Mutating an antibody against a DUF357 protein

The target is a DUF357 domain-containing protein: MNQRERIEKDLTMFEERLEKIDLSRASKIVFIAVAMAKQYHSDAKYYLEKKDYFTAFGCINYAHGLLDAHLKIKNKKEKKKKG

The starting antibody Fv, numbered sequentially along each chain, is: VH: QVQLQQSGPEVVKPGASVKMSCKASGYTFTDYAMHWVRQKPGQGLDWIGYINASTGYTDYDEKFKGKATLTSDTSTSTAYMELSSLRSEDTAVYYCARSLFKYSPSAILQYWGQGTLVTVSS VL: DIVMTQSPDSLAVSLGERVTMNCKSSQSLLNNKLGRDYLAWYQQKPGQSPKLLIYWTFIRASGVPDRFSGSGSGTDFTLTISSVQAEDVAVYYCQQTHHTATFGGGTKLEIK

Predicted complex (target, then binder):
Amino acid sequence: MNQRERIEKDLTMFEERLEKIDLSRASKIVFIAVAMAKQYHSDAKYYLEKKDYFTAFGCINYAHGLLDAHLKIKNKKEKKKKG
Amino acid sequence: QVQLQQSGPEVVKPGASVKMSCKASGYTFTDYAMHWVRQKPGQGLDWIGYINASTGYTDYDEKFKGKATLTSDTSTSTAYMELSSLRSEDTAVYYCARSLFKYSPSAILQYWGQGTLVTVSS
Amino acid sequence: DIVMTQSPDSLAVSLGERVTMNCKSSQSLLNNKLGRDYLAWYQQKPGQSPKLLIYWTFIRASGVPDRFSGSGSGTDFTLTISSVQAEDVAVYYCQQTHHTATFGGGTKLEIK
Repeated sequence: MNQRERIEKDLTMFEERLEKIDLSRASKIVFIAVAMAKQYHSDAKYYLEKKDYFTAFGCINYAHGLLDAHLKIKNKKEKKKKG
Repeated sequence: QVQLQQSGPEVVKPGASVKMSCKASGYTFTDYAMHWVRQKPGQGLDWIGYINASTGYTDYDEKFKGKATLTSDTSTSTAYMELSSLRSEDTAVYYCARSLFKYSPSAILQYWGQGTLVTVSS
Repeated sequence: DIVMTQSPDSLAVSLGERVTMNCKSSQSLLNNKLGRDYLAWYQQKPGQSPKLLIYWTFIRASGVPDRFSGSGSGTDFTLTISSVQAEDVAVYYCQQTHHTATFGGGTKLEIK
């Protein structure tokens, strides 16, 4: 898998992960962090189109990292509601 | 504290070129994009383009391609814009403005310079 | 090219009144199924540089008073000032902020 293909896979994975997030009841902090992640996903697409693969990869990994932190916070809230 | 200090006003004749500066302080210059915005007298805001301070990559609005040239000097934390082949309709205030988020080319412009007035008069 | 159209061109209100102003884009700013709206609002007081008020449609920038709020999605966006103060006399610009940028023509706010 070359650099472009790897970045495209990570972009698609982000979109799939985001589809599973319900922001209708998200705290302001979670909403802003997800908005920032969306911004860096868009930036990664921009840099990929410009063939700046290093910067594109950095942007999309950061976007995934923001989701990782805030999905864990959301999952804790949902478990609290059920328990 | 973030500051963007722009060079002083310019009065030039039609056909001339001008190069203005935007000296940044209070942050790591190479971490953020620098954007440029034009405001003609009594009119609104026109985005010109941006420069990625770490790579030197530039992108421009179509109407400024060939008119504006963006450069930067990382050793002095200074961004530059050169305007060529000036005409009377290029008379305006020109702002530099820094993006809000690190490494993002998005034109969310948190910090603005004071503007440089360029007057093109015959 | 995206065109940003603001309305009204100008308005005059009394202190303490609620003000709304509108911004319309020629194309949806929800180009990505991620639900992103890349819309910002700026304030420019007489003789001053523009100041960022709102980004991502409704997020207030640091130091912006609570009386400023943004709303909307897709092609239609609104800036609201809940109780106008004397220092709010300015021109307000909307802006699409995707990797190229386009400003609206502005709405001038005056006090009666």

All structures and outcomes here are computed predictions, and none has been checked by experiment.

Heavy Tyr57 rests against target Lys50. Does heavy Y57W affect binding? It isn't predicted to, so the starting design remains the current lead. The tryptophan lies against target Asp52 instead, and salt bridges appear elsewhere, including one from light Lys33 to target Glu15. The larger ring seems only to trade contacts.

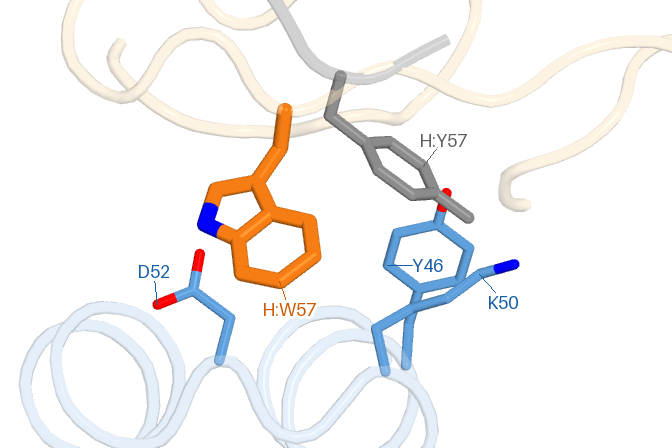
Heavy Y57W beside target Tyr46, Lys50 and Asp52, with the old side chain gray, the new one orange and target residues blue. In every panel, a dashed line is a polar contact in that particular model; the text goes by what most predictions agree on, which may be fewer bonds.

Light Arg36 only grazes target Lys38. What's the verdict on light R36M? Favorable: predicted binding is stronger, and this mutant becomes the current lead. Methionine settles against target Ala35, Lys38 and Gln39. A flexible, nonpolar side chain probably suits this helix face better than a positive charge beside a lysine.

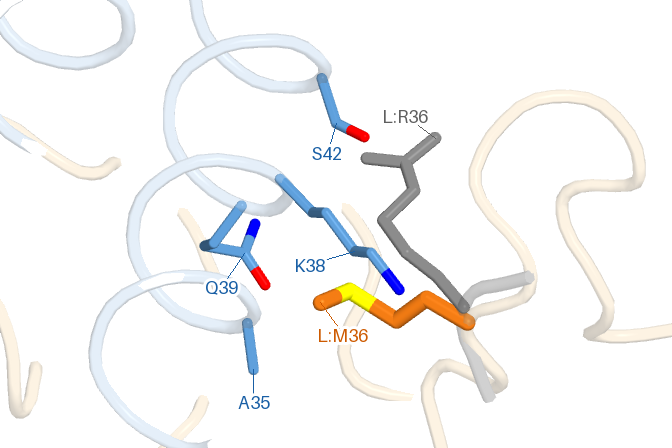
Light R36M with target Ala35, Lys38, Gln39 and Ser42.

Light Lys33 forms a salt bridge with target Glu15. If light K33Y were the only change, would binding stay the same? No, it is predicted to decrease, and the mutant is dropped. Tyrosine reaches target Leu18 and hydrogen bonds with Lys38 and His41, but light Leu34 loses its contact with target Phe14 and its backbone hydrogen bond with Lys38. The two neighbors may be competing for one patch.

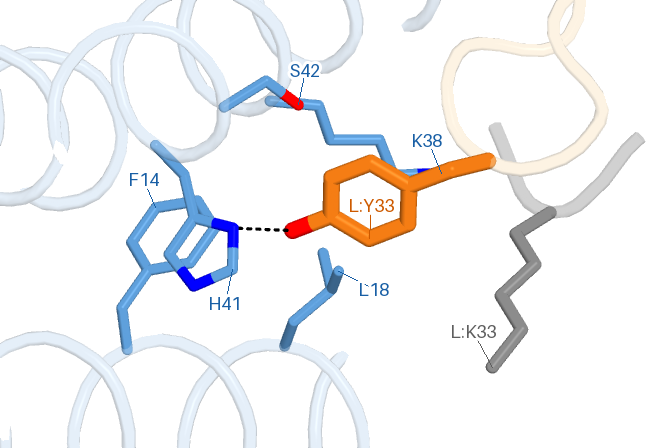
Light K33Y with target Phe14, Leu18, Lys38 and His41.

Heavy Thr55 brushes target Asp52 and Thr55, light Lys33 pairs with target Glu15, and light Leu34 covers target Phe14, Leu18, Lys38 and His41. Which binds more tightly, the current lead or heavy T55S + light K33Y + light L34V? The mutant, by prediction, and all three mutations are kept.

The antibody shifts its position, and heavy Ser55 hydrogen bonds to target Asp52. Light Tyr33 occupies the patch formed by target Leu18, Lys38 and His41, while light Val34 sits against target Ala35, Lys38 and Gln39. Since the tyrosine hurt on its own, the smaller valine may be making room for it, though the serine could also contribute.

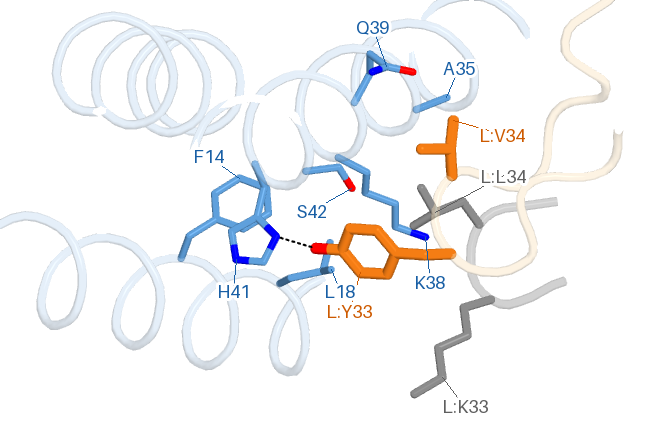
Light K33Y + L34V with target Leu18, Ala35, Lys38, Gln39 and His41.

Heavy Ser55 bonds to target Asp52, heavy Phe101 touches target Met36, and light Val34 meets target Ala35, Lys38 and Gln39. Does heavy S55D + heavy F101I + light V34T affect binding? It seems to: modelled binding weakens, so the current lead stays. The isoleucine and threonine preserve their predecessors' contacts, but heavy Asp55 replaces a hydrogen bond with a negative charge near target Asp52. Repulsion is a plausible cause, although it isn't isolated here.

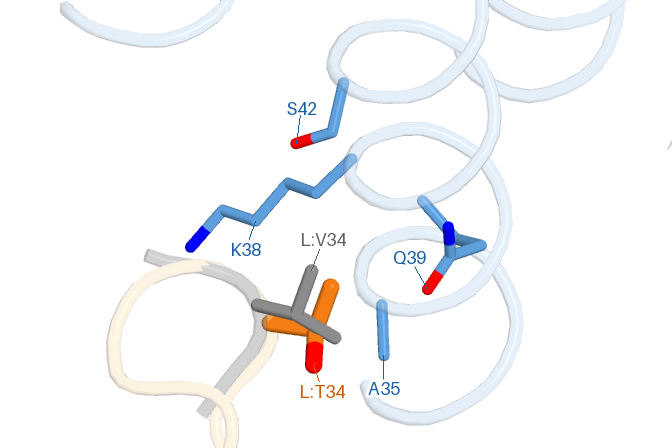
Light V34T with target Ala35, Lys38, Gln39 and Ser42.

What's the verdict on heavy S55H + light Y33D, which replaces the serine bonded to target Asp52 and the ring against target Leu18, Lys38 and His41? Unfavorable: predicted binding is weaker, and neither mutation is kept. Histidine finds target Phe54 and Thr55, and aspartate pairs with target Lys45. These contacts apparently cannot make up for those given up.

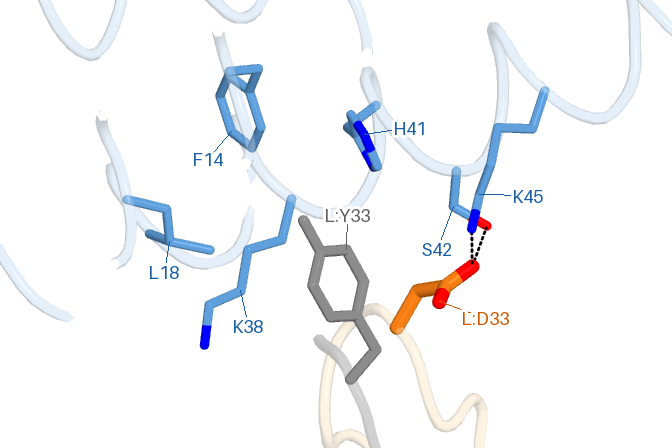
Light Y33D with target Leu18, Lys38, His41 and Lys45.

Heavy Tyr57 leans on target Lys50, and heavy Asp59 hydrogen bonds to target Tyr46. With heavy Y57L + D59F as the only difference, would binding stay the same? No, it is expected to increase, making this the current lead. Leucine contacts both target Tyr47 and Lys50, while phenylalanine just skims Tyr46. The leucine's fit may explain the gain, but neither mutation is tried alone.

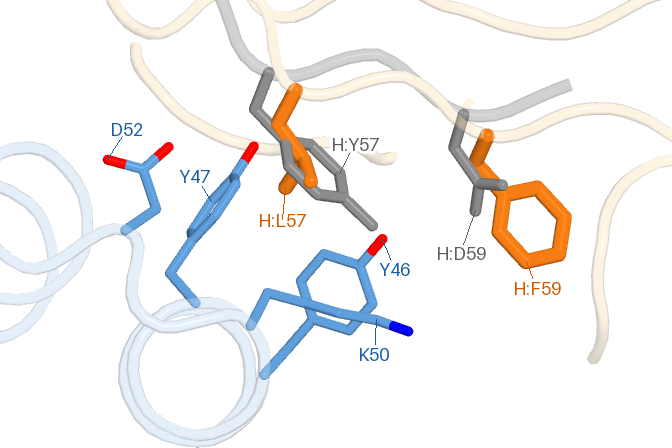
Heavy Y57L + D59F with target Tyr46, Tyr47, Lys50 and Asp52.

Heavy Pro105 nestles against target Asp43, Tyr46 and Tyr47. Which binds more tightly, heavy P105F or the current lead? The current lead is predicted to, and it stays. Phenylalanine touches the same residues, and one hydrogen bond is exchanged for another nearby. The contacts explain little, but proline's compact, rigid ring may help shape the loop.

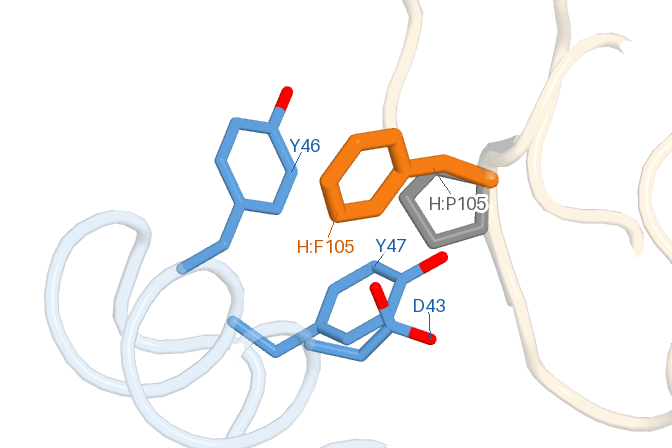
Heavy P105F with target Asp43, Tyr46 and Tyr47.

Light Phe58 lies against target Lys28. Does light F58Y change binding? Not in the prediction, so phenylalanine is retained. Tyrosine makes the same contact, and its added hydroxyl finds no hydrogen-bond partner on the target.

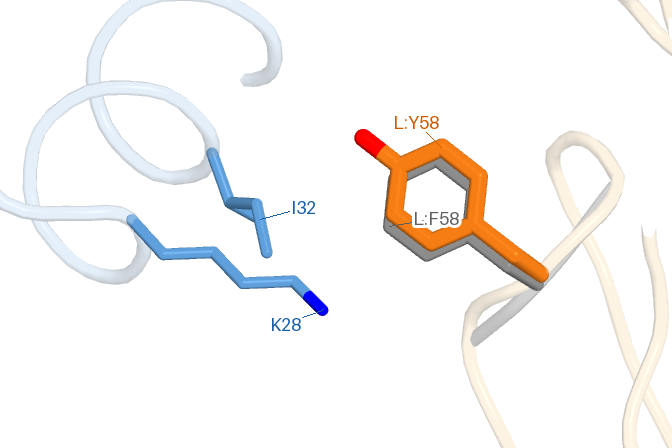
Light F58Y with target Lys28 and Ile32.

Heavy Ser54 makes only glancing contact with target Phe54. What's the verdict on heavy S54G? Indifferent: computed binding hardly changes, and the current lead stands. Glycine has no lasting contact with the target, but there was probably little to lose.

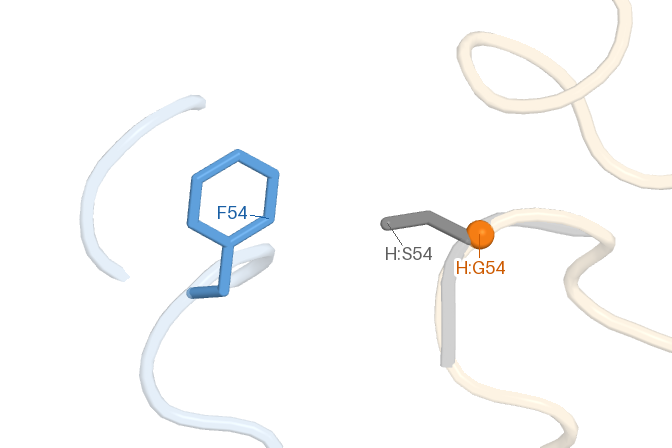
Heavy S54G with target Phe54.

Light Trp56 spans target Ala35, Met36 and Gln39. Would binding hold steady with light W56S alone? No, it is predicted to fall, so tryptophan stays. Serine loses hold of that patch, and the hydrogen bond from heavy Ser104 to target Asp43 disappears too. Contacts gained elsewhere apparently cannot replace the broad ring.

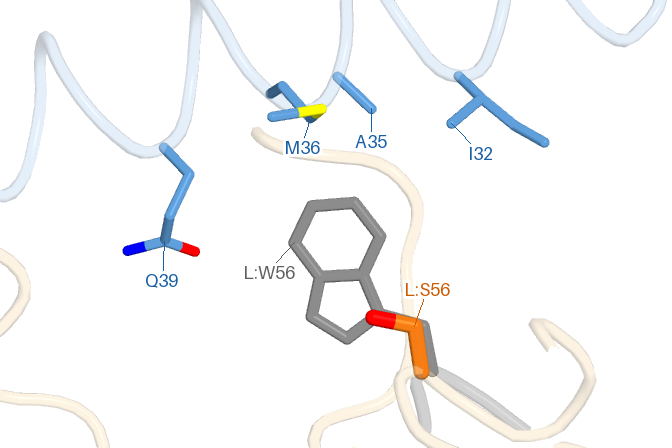
Light W56S with target Ile32, Ala35, Met36 and Gln39.

Heavy Phe59 skims target Tyr46, heavy Phe101 touches target Met36, and light His99 now has no consistent partner. Which binds more tightly, the current lead or heavy F59D + heavy F101H + light H99Y? The prediction favors the mutant, which is carried forward.

The restored heavy Asp59 hydrogen bonds to target Tyr46 and forms a salt bridge with Lys50, while heavy His101 keeps the contact with target Met36. Light Tyr99 lies against target Asp43 and Tyr46, bonding to the Asp43 side chain and the backbone of Ser42 and Asp43. Better polar pairing may help, but no single mutation can take the credit.

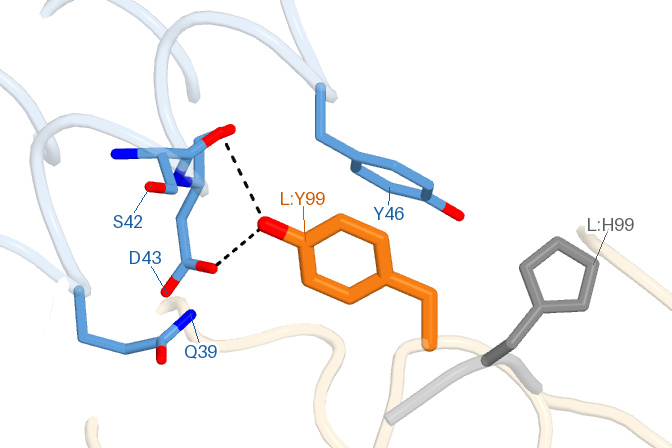
Light H99Y with target Gln39, Ser42, Asp43 and Tyr46.

Heavy Ala33 has no stable target contact, heavy Lys102 bonds through its backbone to target Tyr40, and heavy Ser106 brushes target Gln39 and Asp43. Does heavy A33L + K102P + S106T affect binding? It isn't predicted to, and none of these is kept. Leucine grazes target Tyr47, threonine rests on Gln39, and proline preserves the bond to Tyr40, which presumably needs no lysine side chain.

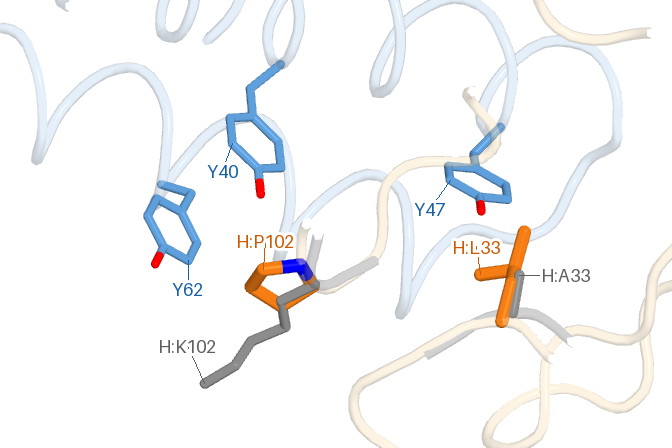
Heavy A33L + K102P with target Tyr40, Tyr47 and Tyr62.

Heavy Leu57 contacts target Tyr47, Lys50 and Asp52, while light Tyr33 and Val34 together cover target Leu18, Ala35, Lys38, Gln39 and His41. What's the verdict on heavy L57D + light Y33E + light V34L? Very unfavorable: predicted binding is far weaker, and the mutant is discarded.

Heavy Asp57 sits near the negative target Asp52, which loses its hydrogen bonds from heavy Asn52 and Ser55. Light Glu33 pairs with target Lys45 but also approaches Glu15, and light Leu34 returns to target Lys38 and His41. Repulsion at two sites probably compounds the loss of the tyrosine ring.

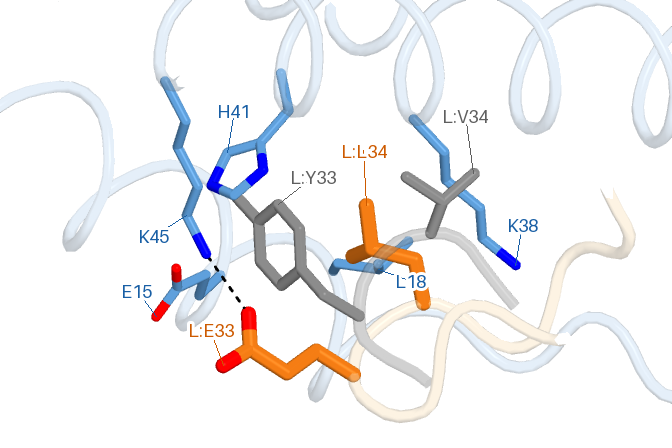
Light Y33E + V34L with target Glu15, Leu18, Lys38, His41 and Lys45.

Heavy Tyr50 touches and hydrogen bonds to target Tyr46, heavy Ser54 grazes target Phe54, and heavy Ser104 bonds to target Asp43. Would binding stay the same with heavy Y50R + S54A + S104G? Yes, roughly, according to the prediction, so the current lead remains. Arginine keeps a bond to target Tyr46, which may cushion the change. Alanine falls out of contact, glycine gives up the bond to target Asp43, and heavy Asp59 loses its salt bridge, all without evident net cost.

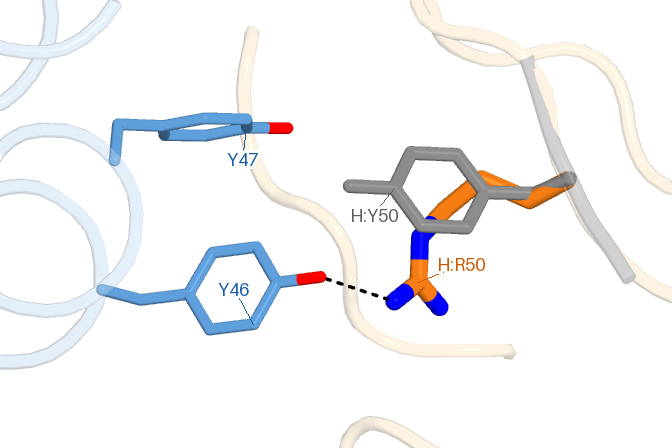
Heavy Y50R with target Tyr46 and Tyr47.

Heavy S55Q + light Y33P replaces the serine bonded to target Asp52 and the tyrosine covering target Leu18, Lys38 and His41. Does this mutant or the current lead bind more tightly? The current lead, as modelled, so it is retained. Glutamine bonds to target Thr55 instead, proline touches only target Glu15, and heavy Asn52 loses its bonds to target Asp52 and Thr55. Disruption at either site could be responsible.

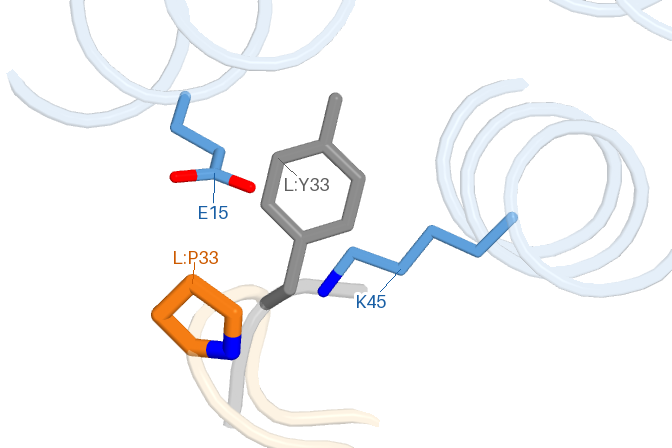
Light Y33P with target Glu15 and Lys45.

Heavy Tyr103 lies over target Gly58 and Cys59 and bonds through its backbone to Tyr47. Does heavy Y103L affect binding? Predicted binding looks unchanged, and tyrosine stays. Leucine preserves those contacts and also reaches target Thr55, suggesting that nonpolar bulk is enough here.

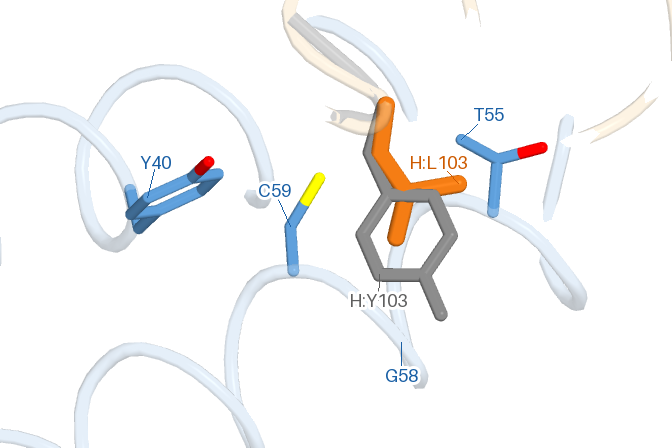
Heavy Y103L with target Tyr40, Thr55, Gly58 and Cys59.

Light Tyr99 hydrogen bonds to target Ser42 and Asp43 and rests against Tyr46. What's the verdict on light Y99G? Indifferent: no real change in binding is predicted, and the current lead stands. Glycine keeps none of those contacts, and heavy Asp59 loses its salt bridge. The contacts don't explain this tolerance, which cautions against crediting the tyrosine for the earlier gain.

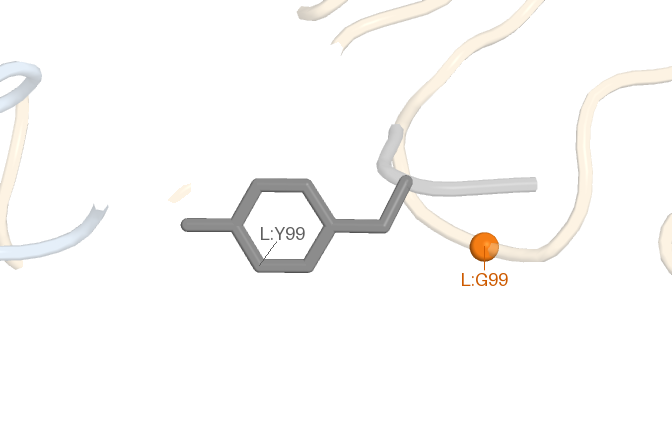
Light Y99G, with no target residue close enough to be drawn.

The best design overall carries heavy T55S + Y57L + F101H and light K33Y + L34V + R36M + H99Y. It is predicted to bind far better than the starting antibody, with a confidently modelled interface.

Its sequence is: VH: QVQLQQSGPEVVKPGASVKMSCKASGYTFTDYAMHWVRQKPGQGLDWIGYINASSGLTDYDEKFKGKATLTSDTSTSTAYMELSSLRSEDTAVYYCARSLHKYSPSAILQYWGQGTLVTVSS VL: DIVMTQSPDSLAVSLGERVTMNCKSSQSLLNNYVGMDYLAWYQQKPGQSPKLLIYWTFIRASGVPDRFSGSGSGTDFTLTISSVQAEDVAVYYCQQTHYTATFGGGTKLEIK

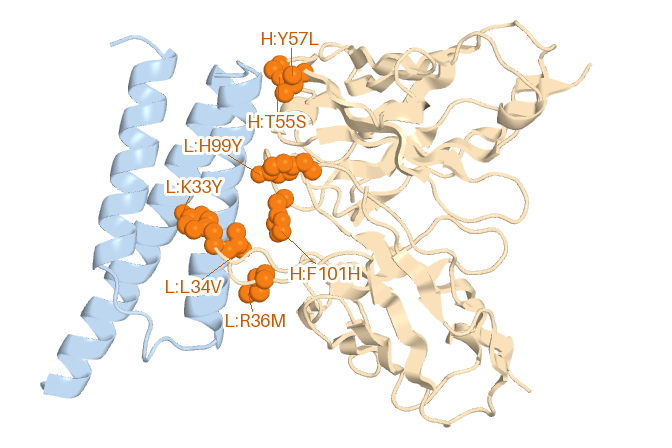
The final complex, with the target pale blue, the antibody pale orange and side chains that differ from the start as orange spheres.

Against this target, the predictions favor uncharged side chains covering the helical surface from Phe31 to His41. The clearest cases are methionine over arginine at light 36, which ends up against target Phe31, Ile32 and Ala35, and the large tryptophan at light 56. Tyrosine at light 33 is favored in designs with the smaller valine at light 34, but not when introduced alone beside leucine.

In the heavy chain, they favor proline at 105 against target Asp43, Tyr46 and Tyr47. Combined mutants also point to a small hydrogen-bond donor at heavy 55 and leucine at heavy 57, both near target Asp52. Heavy 102 and 103 bond through their backbones and tolerate the replacements tried, and there is also latitude at heavy 54 and light 58 and 99.

The predictions argue against shrinking light Trp56 or putting a bulky ring at heavy 105. Judging from combined mutants, they also disfavor acidic residues at heavy 55 and 57, beside target Asp52, and at light 33, even when a salt bridge to target Lys45 forms.